# Reshaping a minibinder for ribosomal RNA large subunit methyltransferase H

The starting design is a helical, 91-residue minibinder that rests mainly through its first and fifth helices on bacterial ribosomal RNA large subunit methyltransferase H. Every structure and binding outcome here comes from computation rather than experiment.

Target sequence: MFRIKLLWVGKTKETFLQEGILHYQKKLRSYLRLNCEEVHSSPHKKGGRNDSLREETQKILQRVDSAEQTIFLDEQGKGLSSKEFAAFLEQQMNSGISSMTFVIGGAYGFQQDLIPDSAKKIRLSEMTMNHQMIRIMFLEQLYRAFTIIRGESYHH

Starting design: SESRRRFFRELAEDVSRGAERAGISLEELARAAAAEVGDDPELAELLASAESEEDYLAFLGQLLGMAAFSPRFTKAMDSLERRFRELAASR

On binder helix 1, Arg4, Phe7 and Phe8 gather around target Phe16. Binder Val15 joins Leu80 and Phe84 of helix 5 against Met127 in a target loop. Helix 5 also makes polar contacts through Asp78 and Glu81.

## Valine 37 to isoleucine, proline 71 to arginine, aspartate 78 to threonine

Would this variant bind more weakly than the starting design, or more strongly?

Far more weakly, the prediction says. Binder Pro71 originally leans on target His156 and Asp78 forms a salt bridge with target Arg144, while Val37 has no steady contact. Losing the bridge may hurt, but the variant has no reliable placement to confirm it.

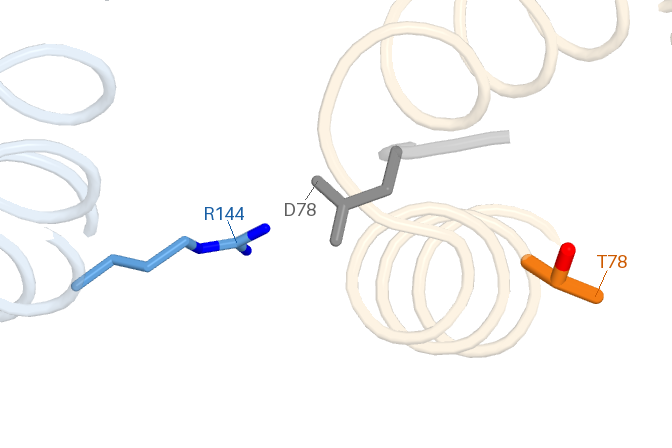
Aspartate 78 to threonine near target Arg144, overlaid on the earlier pose, with the old side chain gray, the new orange and the target blue. Here and below, any dashes link polar atoms that lie close in one sampled model; the text goes by what most predictions agree on, which may be fewer bonds.

## Phenylalanine 7 to threonine, leucine 80 to proline

Were the binder to carry Thr7 and Pro80, how would it fare?

Likely far worse. Phe7 had covered target Phe16, Leu17 and Asn130, and Leu80 had met target Met127. No clear pose emerges, perhaps because threonine offers less nonpolar surface and proline disrupts helix 5.

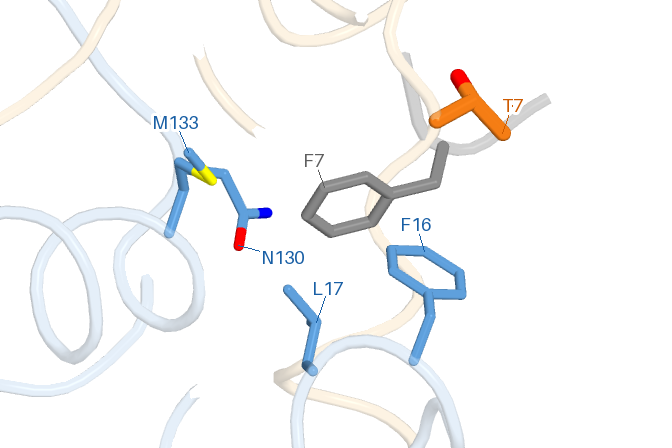
Phenylalanine 7 to threonine, overlaid on the earlier pose beside target Phe16, Leu17, Asn130 and Met133.

## Arginine 4 to valine, phenylalanine 69 to tryptophan

How do Val4 and Trp69 look for binding?

Poor; predicted binding deteriorates. Both original binder residues touch target Phe16. Valine may fall short of it and tryptophan may crowd it, though the new arrangement is uncertain.

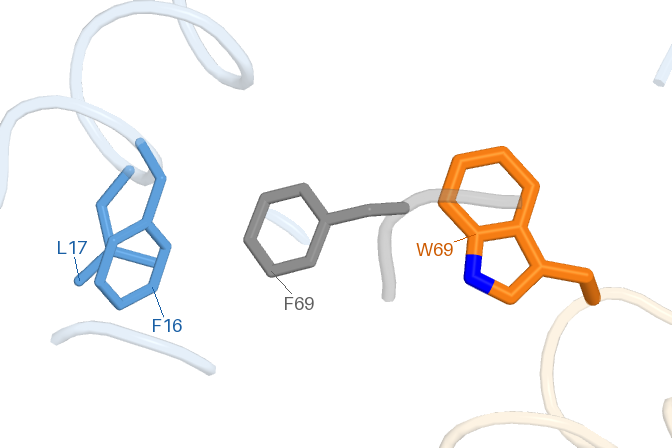
Phenylalanine 69 to tryptophan, overlaid on the earlier pose beside target Phe16 and Leu17.

## Serine 3 to arginine, valine 15 to alanine, proline 71 to serine

If ordered, should this variant bind better or worse than the working design?

Much worse; expected binding drops and the pose becomes doubtful. The replacements put at risk binder Ser3's hydrogen bond to target Glu14, Val15's contact with target Met127 and Pro71's with target His156.

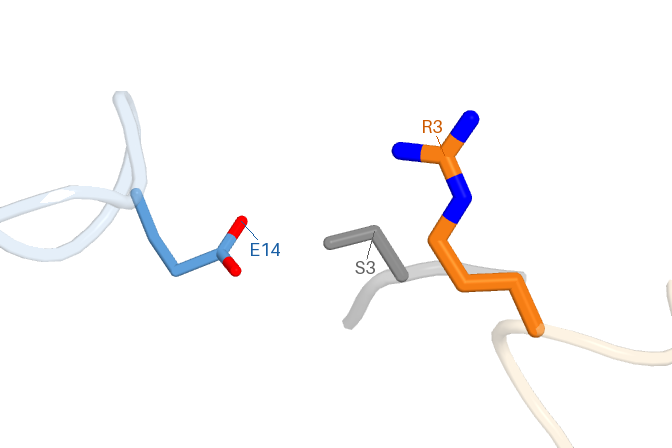
Serine 3 to arginine, overlaid on the earlier pose beside target Glu14.

## Glycine 18 to serine, leucine 64 to phenylalanine

Would Ser18 and Phe64 make binding weaker or stronger?

Stronger, by prediction, so both enter the working design. Binder Gly18 only grazes target Thr128, whereas serine hydrogen-bonds to its side chain and backbone and rests against target Met127. Binder Asp14 gains a hydrogen bond to the target's Asn130 backbone, and binder Met77 reaches Met127. Position 64 has no steady contact either way, so serine seems the likelier cause, although this round cannot separate them.

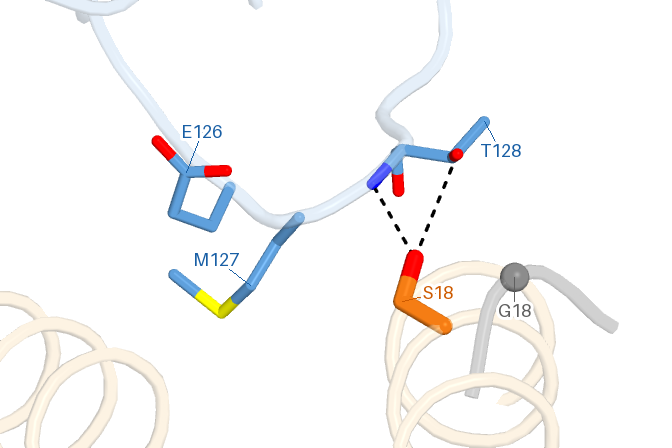
Glycine 18 to serine beside target Glu126, Met127 and Thr128.

## Serine 18 to aspartate, leucine 80 to phenylalanine

How would a binder carrying Asp18 and Phe80 fare against the working design?

Likely far worse, with no dependable pose. Aspartate puts a charge where serine's small hydroxyl bonds to target Thr128, and phenylalanine may be too bulky for leucine's place against target Met127.

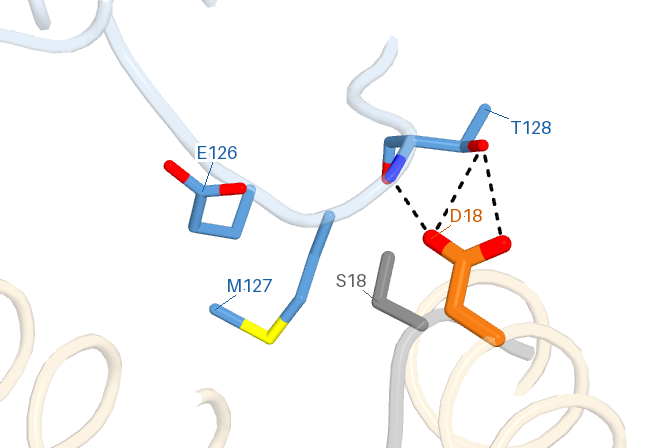
Serine 18 to aspartate beside target Glu126, Met127 and Thr128.

## Aspartate 14 to threonine, glutamate 81 to arginine

What is the outlook with Thr14 and Arg81?

Very poor; modelled binding falls steeply. Binder Glu81 had hydrogen-bonded to target Ser125 and the Glu126 backbone, and Asp14 to the target's Asn130 backbone. The variant's pose is unresolved, but those bonds may matter more than relieving repulsion between the two glutamates.

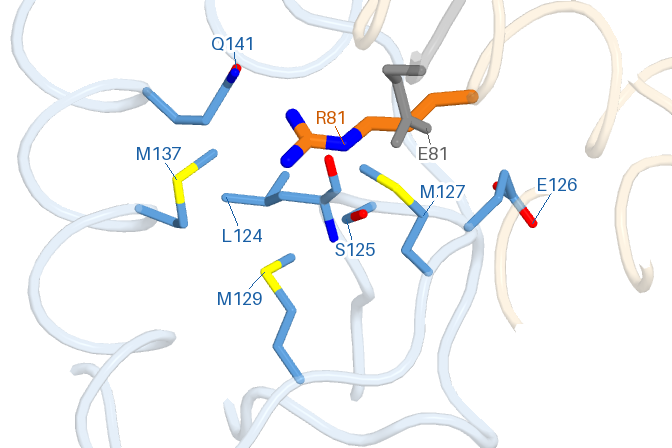
Glutamate 81 to arginine, overlaid on the earlier pose near target Ser125, Glu126 and Met127.

## Proline 71 to glutamine, glutamate 81 to lysine

Would ordering the Gln71 and Lys81 variant bring better binding or worse?

Far worse, as computed, and its placement is unclear. Lysine cannot accept hydrogen bonds from the target loop as glutamate can. However, the proline that meets target His156 also goes, so either replacement could be responsible.

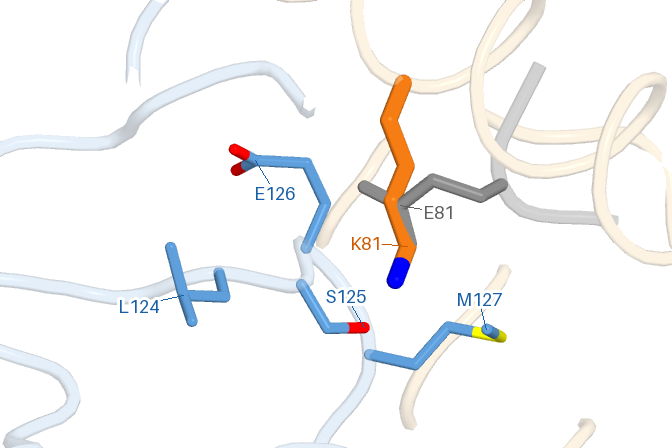
Glutamate 81 to lysine, overlaid on the earlier pose near target Ser125, Glu126 and Met127.

## Phenylalanine 7 to isoleucine, leucine 80 to arginine

Would Ile7 and Arg80 loosen or tighten binding?

Loosen it greatly, the prediction suggests, leaving no convincing pose. Isoleucine lacks the flat ring that lies against target Phe16, and arginine brings a charge to the nonpolar contact with target Met127.

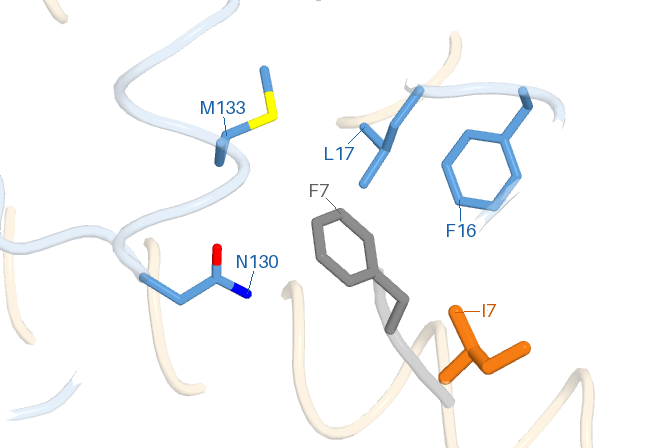
Phenylalanine 7 to isoleucine, overlaid on the earlier pose beside target Phe16, Leu17, Asn130 and Met133.

## Arginine 4 to methionine, methionine 77 to isoleucine

Were the binder given Met4 and Ile77, how would it compare?

Likely worse than the working design. Met4 still touches target Phe16. Binder Met77 spans target Met127, Met129 and Met137, but the shorter, branched isoleucine keeps only Met137. Binder Asp14 also loses its bond to target Asn130, and both losses may contribute.

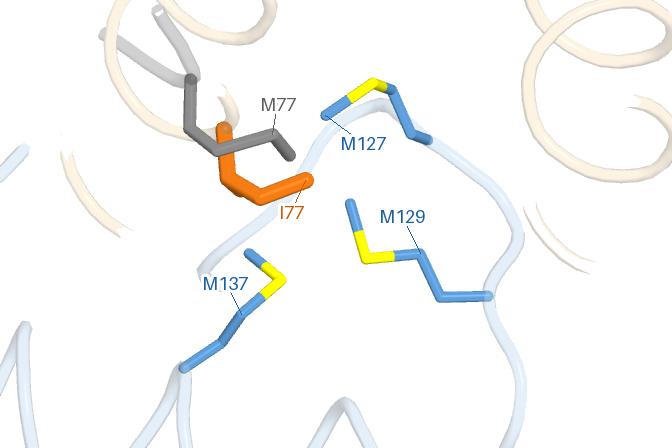
Methionine 77 to isoleucine beside target Met127, Met129 and Met137.

## Phenylalanine 69 to methionine, aspartate 78 to glutamate

How does binding look with Met69 and Glu78?

Poor; it is predicted to weaken. Binder Phe69 nestles among target Phe16, Leu17, Met133 and Ile136, whereas methionine finds no steady partner. Glu78 keeps the salt bridge to target Arg144 but approaches the target's like-charged Glu140, a plausible penalty. Elsewhere, binder Asp14 meets target Thr128, while binder Met77 leaves target Met127.

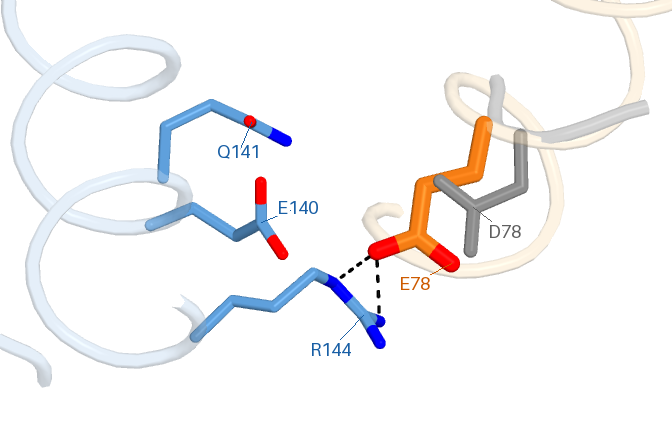
Aspartate 78 to glutamate beside target Glu140, Gln141 and Arg144.

## Phenylalanine 7 to alanine, phenylalanine 84 to leucine

Is the Ala7 and Leu84 variant a better or worse one to order?

Worse; computed binding drops, and the pose is uncertain. The binder loses one ring from the target's Phe16 patch and another from target Glu126 and Met127. The contacts do not explain why this costs less than the earlier rounds replacing Phe7.

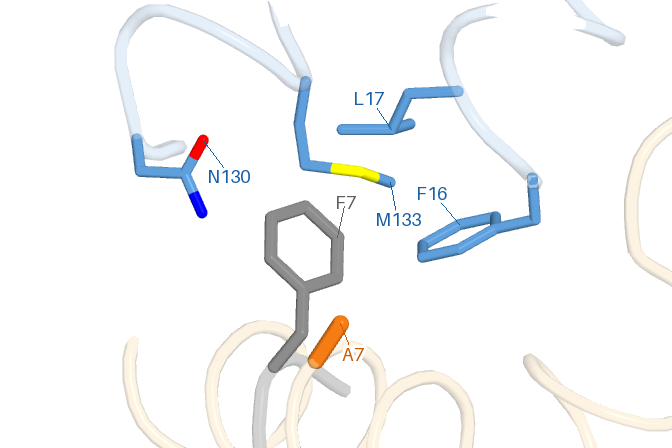
Phenylalanine 7 to alanine beside target Phe16, Leu17, Asn130 and Met133.

## Aspartate 14 to asparagine, alanine 68 to proline

Would the Asn14 and Pro68 variant bind more weakly or more strongly?

More strongly, by prediction, and both replacements are carried forward. Asn14 trades the hydrogen bond to target Asn130 for contact with target Thr128, and binder Ser18 slips off target Met127. Position 68 has no steady contact before or after. Proline may stiffen the binder's loop, but the contacts leave the gain unexplained.

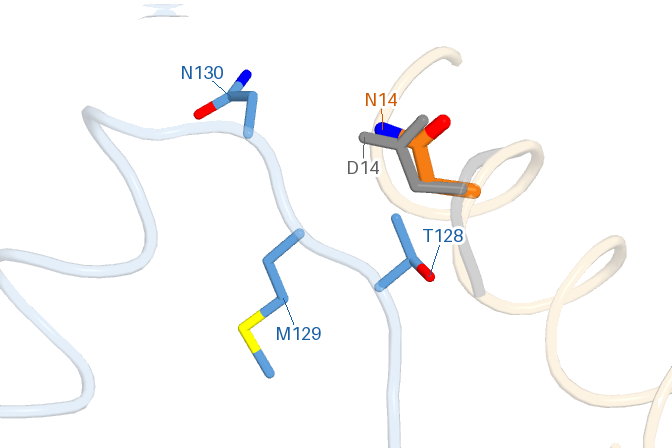
Aspartate 14 to asparagine beside target Thr128, Met129 and Asn130.

## Phenylalanine 8 to tyrosine, leucine 80 to arginine

With Tyr8 and Arg80, how would the binder fare?

Likely far worse, without a trustworthy pose. Tyrosine adds a hydroxyl to the ring touching target Phe16, and arginine again displaces leucine beside target Met127. Both Arg80 variants suffer badly, casting suspicion on it without isolating it.

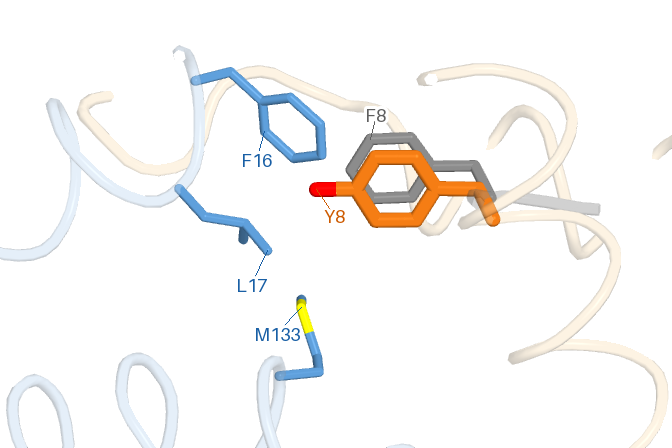
Phenylalanine 8 to tyrosine beside target Phe16, Leu17 and Met133.

## Arginine 4 to asparagine, lysine 75 to leucine

How do Asn4 and Leu75 look for binding?

Poor; expected binding declines. Asn4 still meets target Phe16, binder Pro68 now joins it, and position 75 remains without a steady partner. These contacts offer no clear cause.

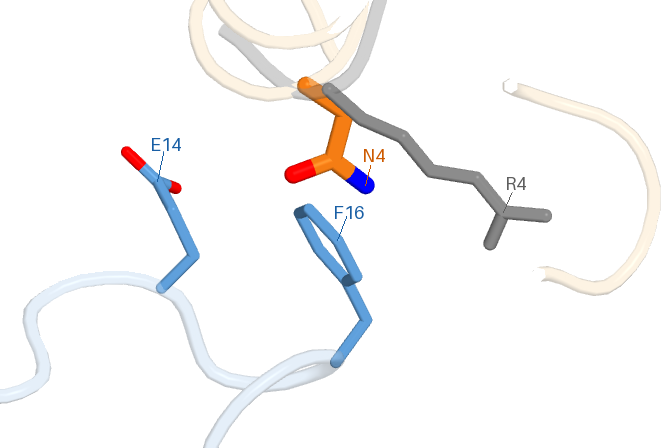
Arginine 4 to asparagine beside target Glu14 and Phe16.

## Glycine 38 to serine, alanine 67 to glycine, methionine 77 to arginine

Should someone ordering this variant expect better or worse binding?

Better; predicted binding improves, and all three replacements stay. Binder position 77 gives up target Met127 for a salt bridge with target Glu140, despite the target's positive Arg144 nearby. Loop positions 38 and 67 make no steady contact either way. Binder Ser18 regains Met127, Pro68 settles against target Met133 and Ile136, and Phe7 leaves Met133. The new charge pair, a shifted loop or both could explain the gain.

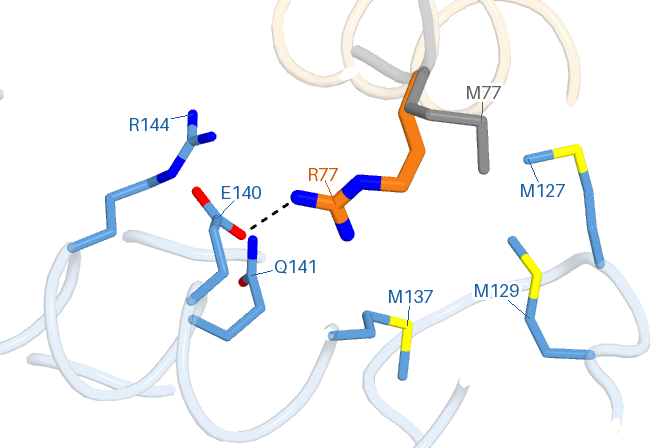
Methionine 77 to arginine near target Met127, Met137, Glu140 and Arg144.

## What does this target want from a binder?

The best design combines Asn14, Ser18, Ser38, Phe64, Gly67, Pro68 and Arg77, and is predicted to bind far better than the start, with a confidently modelled interface.

Final design: SESRRRFFRELAENVSRSAERAGISLEELARAAAAEVSDDPELAELLASAESEEDYLAFLGQLFGMGPFSPRFTKARDSLERRFRELAASR

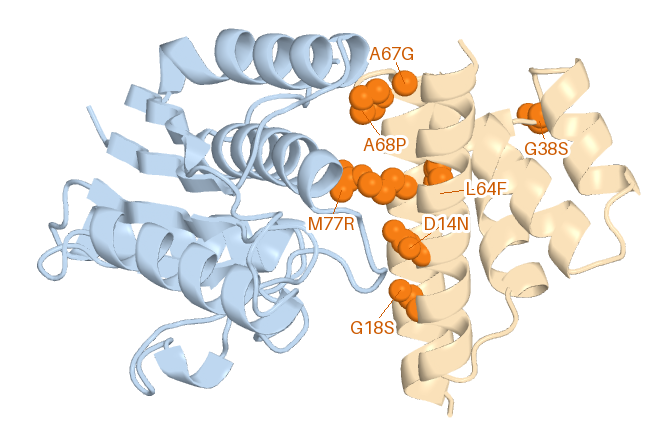
The final complex, with the target pale blue, the binder pale orange and side chains changed from the start as orange spheres.

Because replacements come in groups, each position's preference is an inference. The predictions favor nonpolar cover for two patches: binder Phe7 and Phe8, alongside Arg4, on target Phe16, and binder Val15, Leu80 and Phe84 on target Met127. In the binder's loop they favor Pro68 and Phe69, whose ring finally lies against target Glu19, Gly20, His23 and Tyr24.

They also favor matched polar groups on the binder: a small hydroxyl at 18 for target Thr128, glutamate at 81 for target Ser125 and the Glu126 backbone, and Arg77 and Asp78 opposite target Glu140 and Arg144.

They weigh against removing the binder's interface rings, putting proline, charge or extra bulk at 80, and placing a negative charge at 18 or a positive one at 81.